# A minibinder against an archaeal YggU family protein

## The helical interface

We start with a helical minibinder of 74 residues, which lays its first and third helices against a YggU family protein from Archaea.

Here is the starting design: SVREIVKALVRKLQRLSAAAVAVPSDAAFEELVRQMQGTLPELLRYSPRIGRVVGRYLKEFIKEQREKRRRAAQ

And here is the target: MERLQLVLGMIAKDVFRVLVRPNAMKSAILGFDDARQAYRVAIAAPAEGNRANLELMRFLSKELGRKVRIVSGLRNKLKTIRADQ

Modelled complex:
Amino acid sequence: MERLQLVLGMIAKDVFRVLVRPNAMKSAILGFDDARQAYRVAIAAPAEGNRANLELMRFLSKELGRKVRIVSGLRNKLKTIRADQ
Amino acid sequence: SVREIVKALVRKLQRLSAAAVAVPSDAAFEELVRQMQGTLPELLRYSPRIGRVVGRYLKEFIKEQREKRRRAAQ
């Protein structure tokens, strides 16, 4: 799935889910997981100490041009995101 | 609304994907590019932030697709 299509899918929604892969070389939108109905996102931060959660919100806010919050799954790889405009 | 404009853009992208068995002609591809680029002015009026993000990703997408088509024509 092309990166444009992934970004447009997230922008079209107020709420969506992400599967986070921490400890990555760089933060990136990787694809869409059909079974879990979630966007796969690599995060350049360790999982510990809320570091991955902070980087996730920073990264998605920048990539989507929208303010984002984690509304569930703070301690889980599968997280629910709310985006505001 | 921003959401409706974005959904229309997604549908145009899906037309490119629906040609997965056969590469669309250059004319068909460029027409879809024109249609997608044509959504940007209205999107920018509704939300400059989202319009700039979408514009950047669309520019990257078009560049990548033209390069792929050029290589496939060898």

From binder helix 1, Val6, Leu9 and Val10 gather around target Leu8. From helix 3, Ile50, Val54, Tyr57 and Phe61 follow a hydrophobic strip formed by target Ile11, Leu8, Val7 and Leu4. Every structure and every change in binding I describe is computed, not measured. Each variant is built on the current lead, the best design so far, and compared with it.

## The hydrophobic strip and its edges

Here's the takeaway for R3H with L13E: predicted binding deteriorates. Binder His3 still holds target Ala12 but lacks arginine's salt bridge to target Asp14. Binder Glu13 lets go of target Gln5 and puts a charge against target Leu4, probably a poor match. Either edit could be responsible.

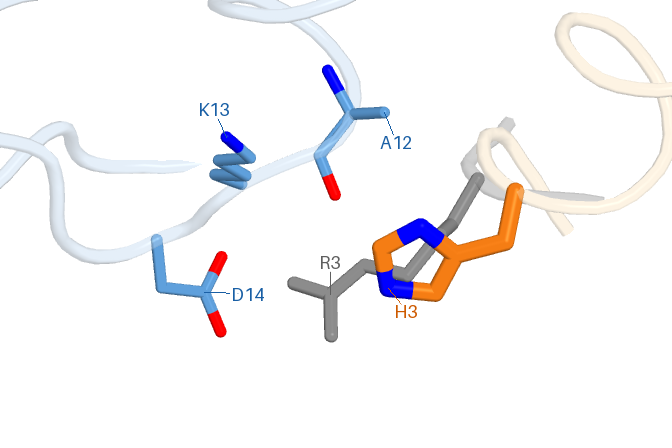
R3H near target Ala12, Lys13 and Asp14, with the old side chain gray, the new one orange and target residues blue. Each close-up shows one of several predicted models, with close polar atoms joined by dashes; the text counts only contacts that most of the models share.

Against the current lead, R56D with L58P keeps predicted affinity level. Binder position 56 has no lasting contact either way, while Pro58 leans more fully on target Leu4 than leucine does. Proline usually strains a helix, but no net cost shows here.

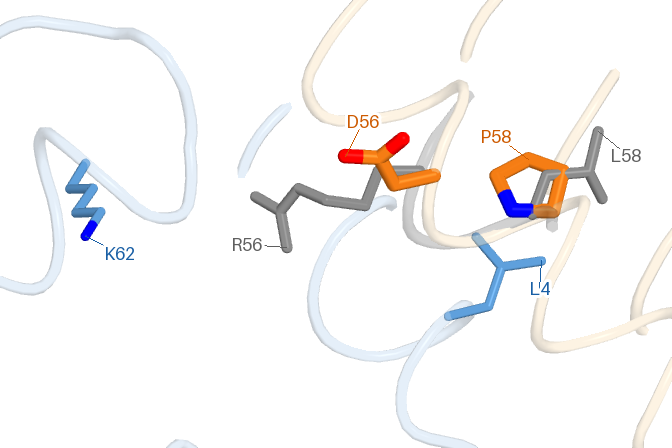
L58P and R56D with target Leu4 and Lys62.

Under Q37N and R71K, the modelled interface becomes neither stronger nor weaker. Both edits are conservative, and neither position engages the target steadily, before or after.

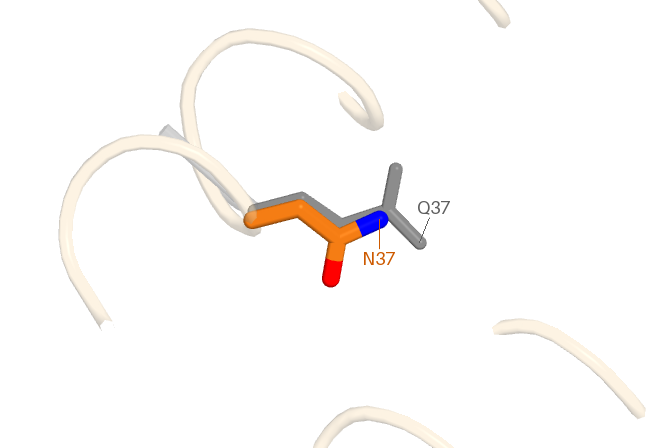
Q37N, with no target residue near enough to draw.

If I had to sum up the prediction for L13Y with V54W, it'd be far worse. Binder Leu13 rests on target Leu4 and Gln5, and binder Val54 on target Leu8. The variant cannot be placed reliably, so I can only infer that the large rings crowd this patch.

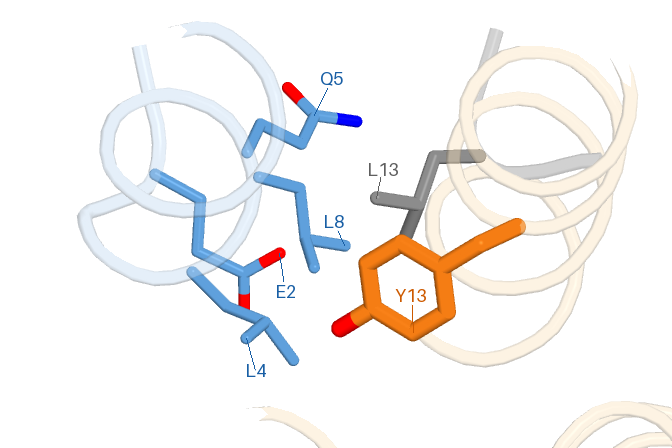
L13Y with target Glu2, Leu4, Gln5 and Leu8.

The takeaway for R3V with Q14K: predicted binding holds steady. Binder Val3 gives up the salt bridge to target Asp14 and only grazes target Ala12, while binder position 14 still just brushes target Gln5. Arginine's contacts apparently bring little net benefit.

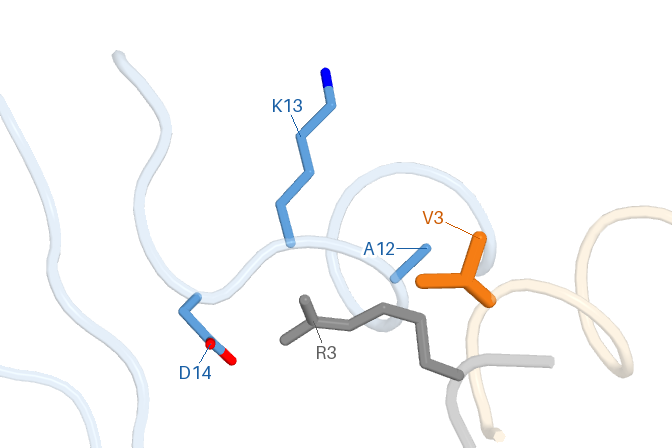
R3V with target Ala12, Lys13 and Asp14.

With the current lead as the baseline, L58I with F61I lowers predicted affinity. Binder Ile61 keeps target Leu4 but trades Glu2 for Met1, and binder Ile58 skims target Leu8 instead of Leu4. The binder shifts, perhaps for want of phenylalanine's broad ring.

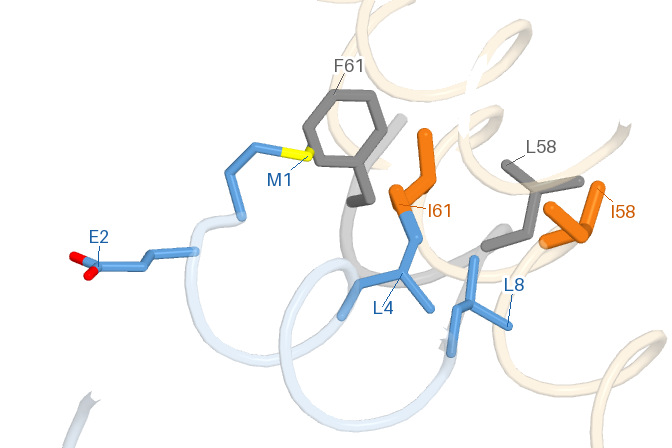
F61I and L58I with target Met1, Glu2, Leu4 and Leu8.

Under I50Q and V54W, the interface is expected to become far weaker. Binder Ile50 lies against target Ile11 and Arg66, and binder Val54 against target Leu8, but the variant has no trustworthy placement. Tryptophan at 54 is again a suspect, though a polar glutamine beside target Ile11 may also hurt.

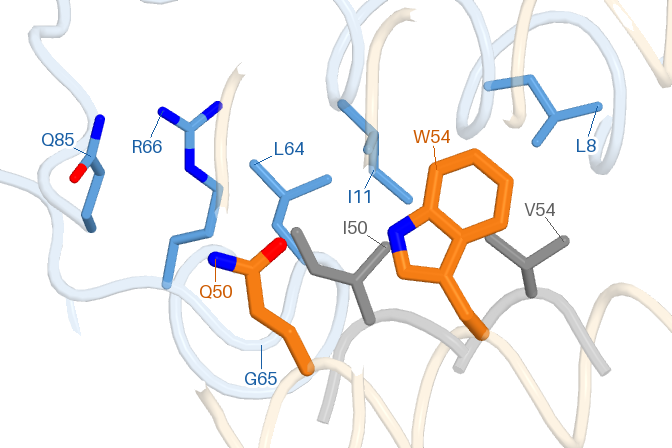
I50Q and V54W with target Leu8, Ile11, Leu64 and Arg66.

## Around target Asp14 and Leu8

Summing up R3E with Q65S, the prediction is far better. Binder position 3 leaves target Ala12 and Asp14 for Gln85. Binder Lys7 takes over the salt bridge to target Asp14, despite nearing target Arg66, and binder Val10 reaches target Ile11 as binder Val6 and Leu9 lift off target Leu8. Binder Ser65 merely loses a faint touch on target Glu2, so I suspect the resettling of helix 1 matters more. Both edits carry forward into the current lead.

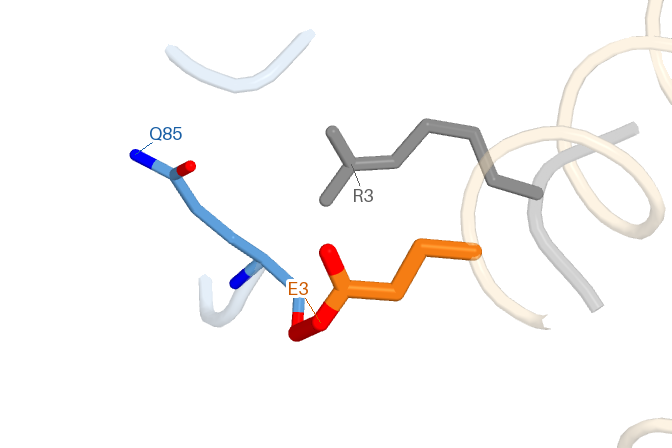
R3E with target Gln85, the old binder laid onto the new pose.

Here's the takeaway for Q14E with E60K: computed binding holds steady. Binder position 14 now rests on target Leu8, whether as glutamine or glutamate. Binder Lys60 forfeits a salt bridge to target Arg3, suggesting that this pairing is dispensable.

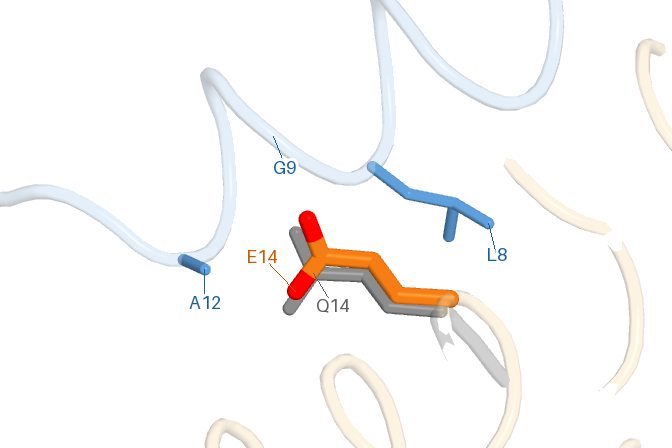
Q14E with target Leu8, Gly9 and Ala12.

Relative to the current lead, V54Y with E64L sharply lowers predicted affinity. Removing binder Glu64 should ease repulsion from target Glu2, yet no dependable arrangement emerges. Another large ring replaces binder Val54 against target Leu8, which suggests there is little room there.

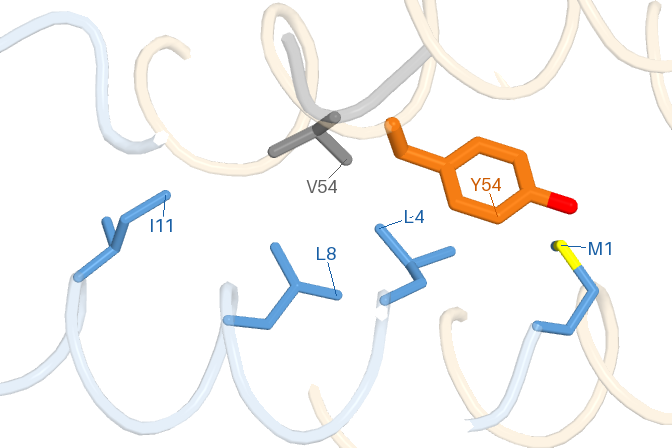
V54Y with target Met1, Leu4, Leu8 and Ile11.

## Along the target's first helix

Under Y57T and S65Q, the modelled interface becomes stronger. Binder Tyr57 spans target Arg3, Leu4 and Val7 and hydrogen-bonds to target Glu63. The smaller threonine keeps Leu4 and hydrogen-bonds to target Arg3 instead, while the restored binder Gln65 hydrogen-bonds to target Glu2. Either polar contact could help secure this charged end of the target. Both edits join the current lead.

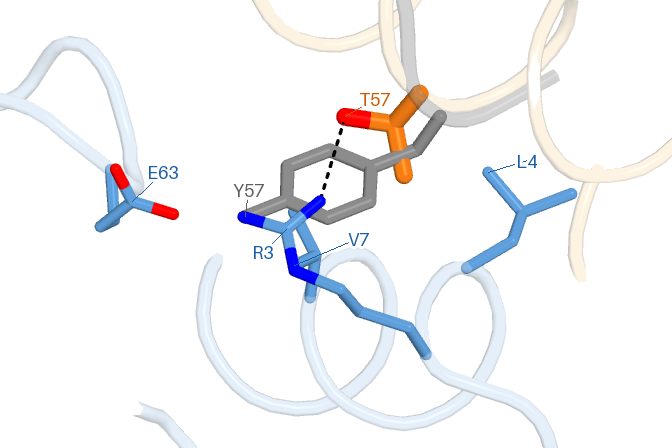
Y57T with target Arg3, Leu4, Val7 and Glu63.

In a word, the prediction for E3R with V10A is worse. The binder shifts as its Arg3 reclaims target Asp14 and its Lys7 loses that salt bridge. Binder Val10 covers target Leu8, Ile11 and Ala12, whereas alanine reaches only Leu8. Both edits plausibly disturb the seating of helix 1.

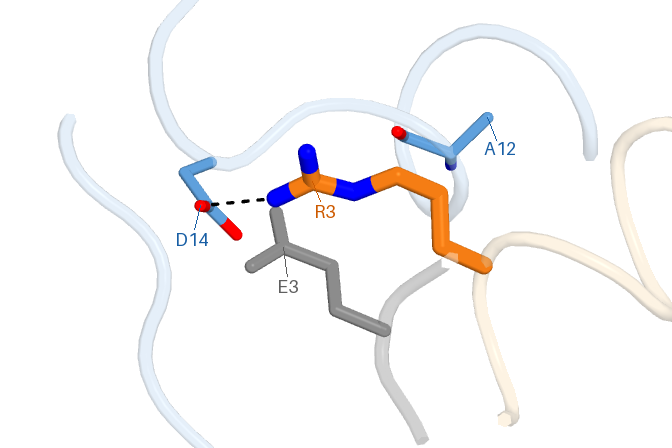
E3R with target Ala12 and Asp14, the old binder laid onto the new pose.

The takeaway for V10W with V21T: predicted binding deteriorates greatly. Binder Trp10 keeps target Ile11 and Ala12 but loses Leu8, and binder Lys7 parts from target Asp14. Binder Thr21 settles against target Glu2, which valine only grazes. Tryptophan's bulk seems the likelier problem.

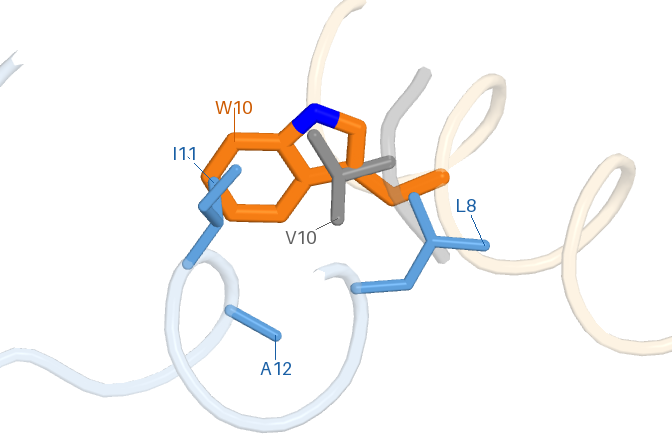
V10W with target Leu8, Ile11 and Ala12.

Against the current lead, R49S with F61R lowers predicted affinity by a wide margin. Binder Ser49 turns arginine's contact with target Gly65 into a backbone hydrogen bond. Binder Arg61 abandons target Glu2 and Leu4 for Met1, and the hydrogen bonds from binder Thr57 and Gln65 disappear. A charged side chain is probably a poor substitute for a ring covering leucine.

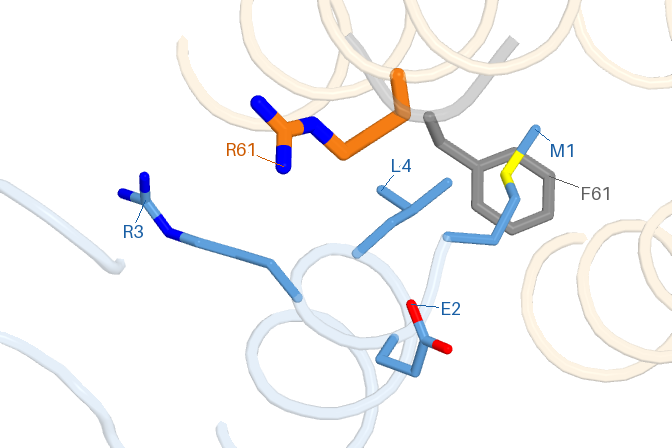
F61R with target Met1, Glu2, Arg3 and Leu4.

## The polar rim

Under A18K and Q65R, the modelled interface is about as strong as before. Binder position 18 still only brushes target Gln5. Binder Arg65 exchanges the hydrogen bond to target Glu2 for a salt bridge, which may be worth no more at this edge.

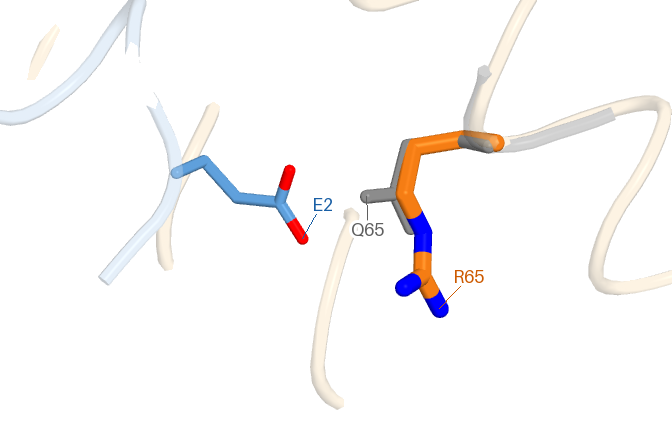
Q65R with target Glu2.

If I had to sum up the prediction for E3N with D26S, it'd be neutral. Binder Asn3 stays against target Gln85, losing the hydrogen bond but also the repulsion from target Asp14. Binder position 26 remains out of contact. A negative charge at position 3 thus appears unnecessary.

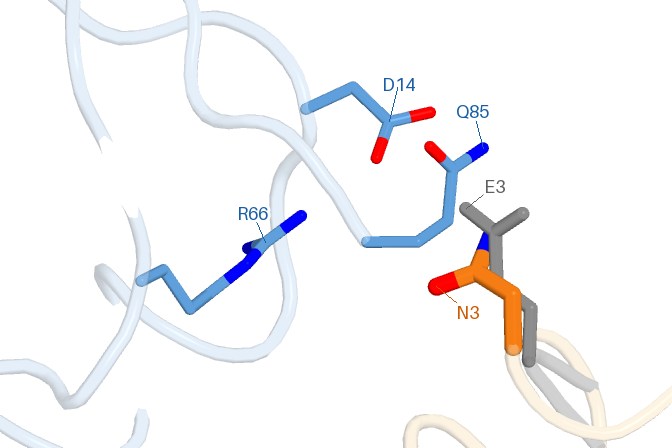
E3N with target Asp14, Arg66 and Gln85.

## Around target Ile11

Here's the takeaway for I50M with T57L: predicted binding deteriorates severely. Binder Met50 meets target Ile11 and Arg66, as isoleucine does. Binder Leu57 spreads over target Arg3, Leu4 and Val7 but cannot make threonine's hydrogen bond. The binder shifts, separating its Lys7 from target Asp14 and its Val10 from target Ile11. Either longer side chain might push it out of place.

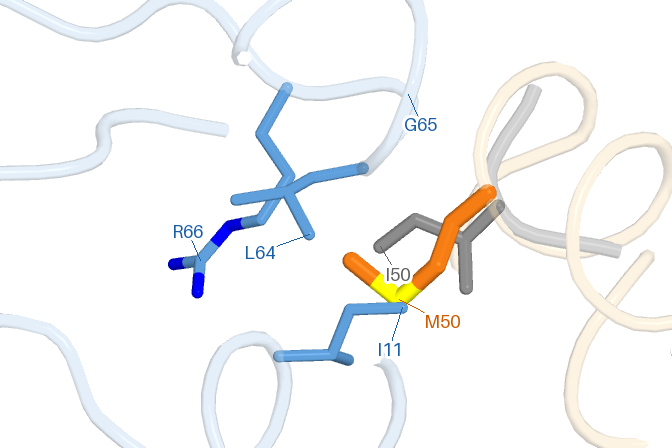
I50M with target Ile11, Leu64, Gly65 and Arg66.

With the current lead as the baseline, V10Y with S17M greatly lowers predicted affinity. Binder Val10 nestles among target Leu8, Ile11 and Ala12, while binder Ser17 skims target Leu4, Gln5 and Leu8. Enlarging both may overfill the interface, but there is no reliable model of the complex to confirm that.

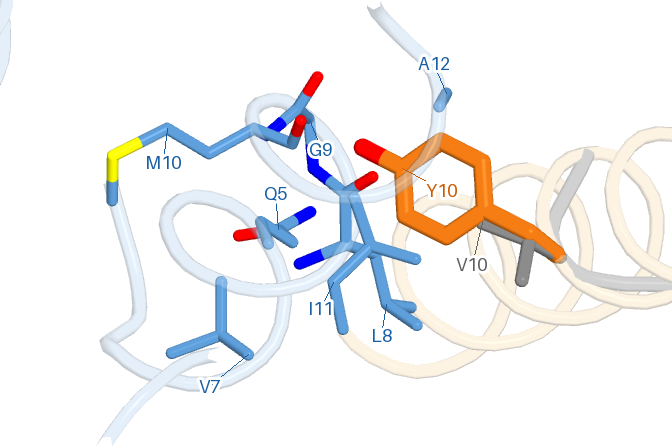
V10Y with target Leu8, Ile11 and Ala12, the variant laid onto the earlier design's pose.

## What this target wants

The best design overall comes from the variant with Y57T and S65Q. It differs from the start only by R3E and Y57T, is predicted to bind far better, and has a confidently modelled interface.

Here is its sequence: SVEEIVKALVRKLQRLSAAAVAVPSDAAFEELVRQMQGTLPELLRYSPRIGRVVGRTLKEFIKEQREKRRRAAQ

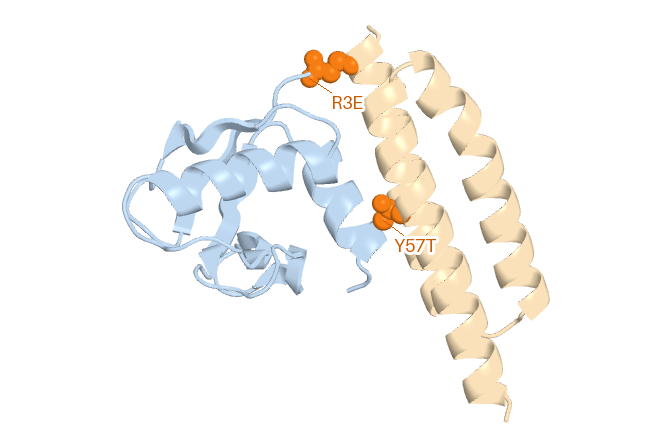
The whole complex, with the target pale blue, the binder pale orange and the side chains that differ from the start as orange spheres.

The predictions favor compact hydrophobic side chains over target Leu8 and Ile11, supplied by binder Val10, Leu13, Ile50 and Val54, with binder Phe61 covering target Leu4.

Around that core, they favor polar partners: binder Thr57 for target Arg3, glutamine or arginine at binder position 65 for target Glu2, and binder Lys7 for target Asp14. Binder position 3 does well as glutamate or asparagine beside target Gln85.

Because the edits come in pairs, what I say of any single position is an inference. With that caution, the predictions argue against large rings at binder positions 10 and 54, shrinking Val10, replacing Phe61, and putting charged or polar side chains in place of those that make the hydrophobic core.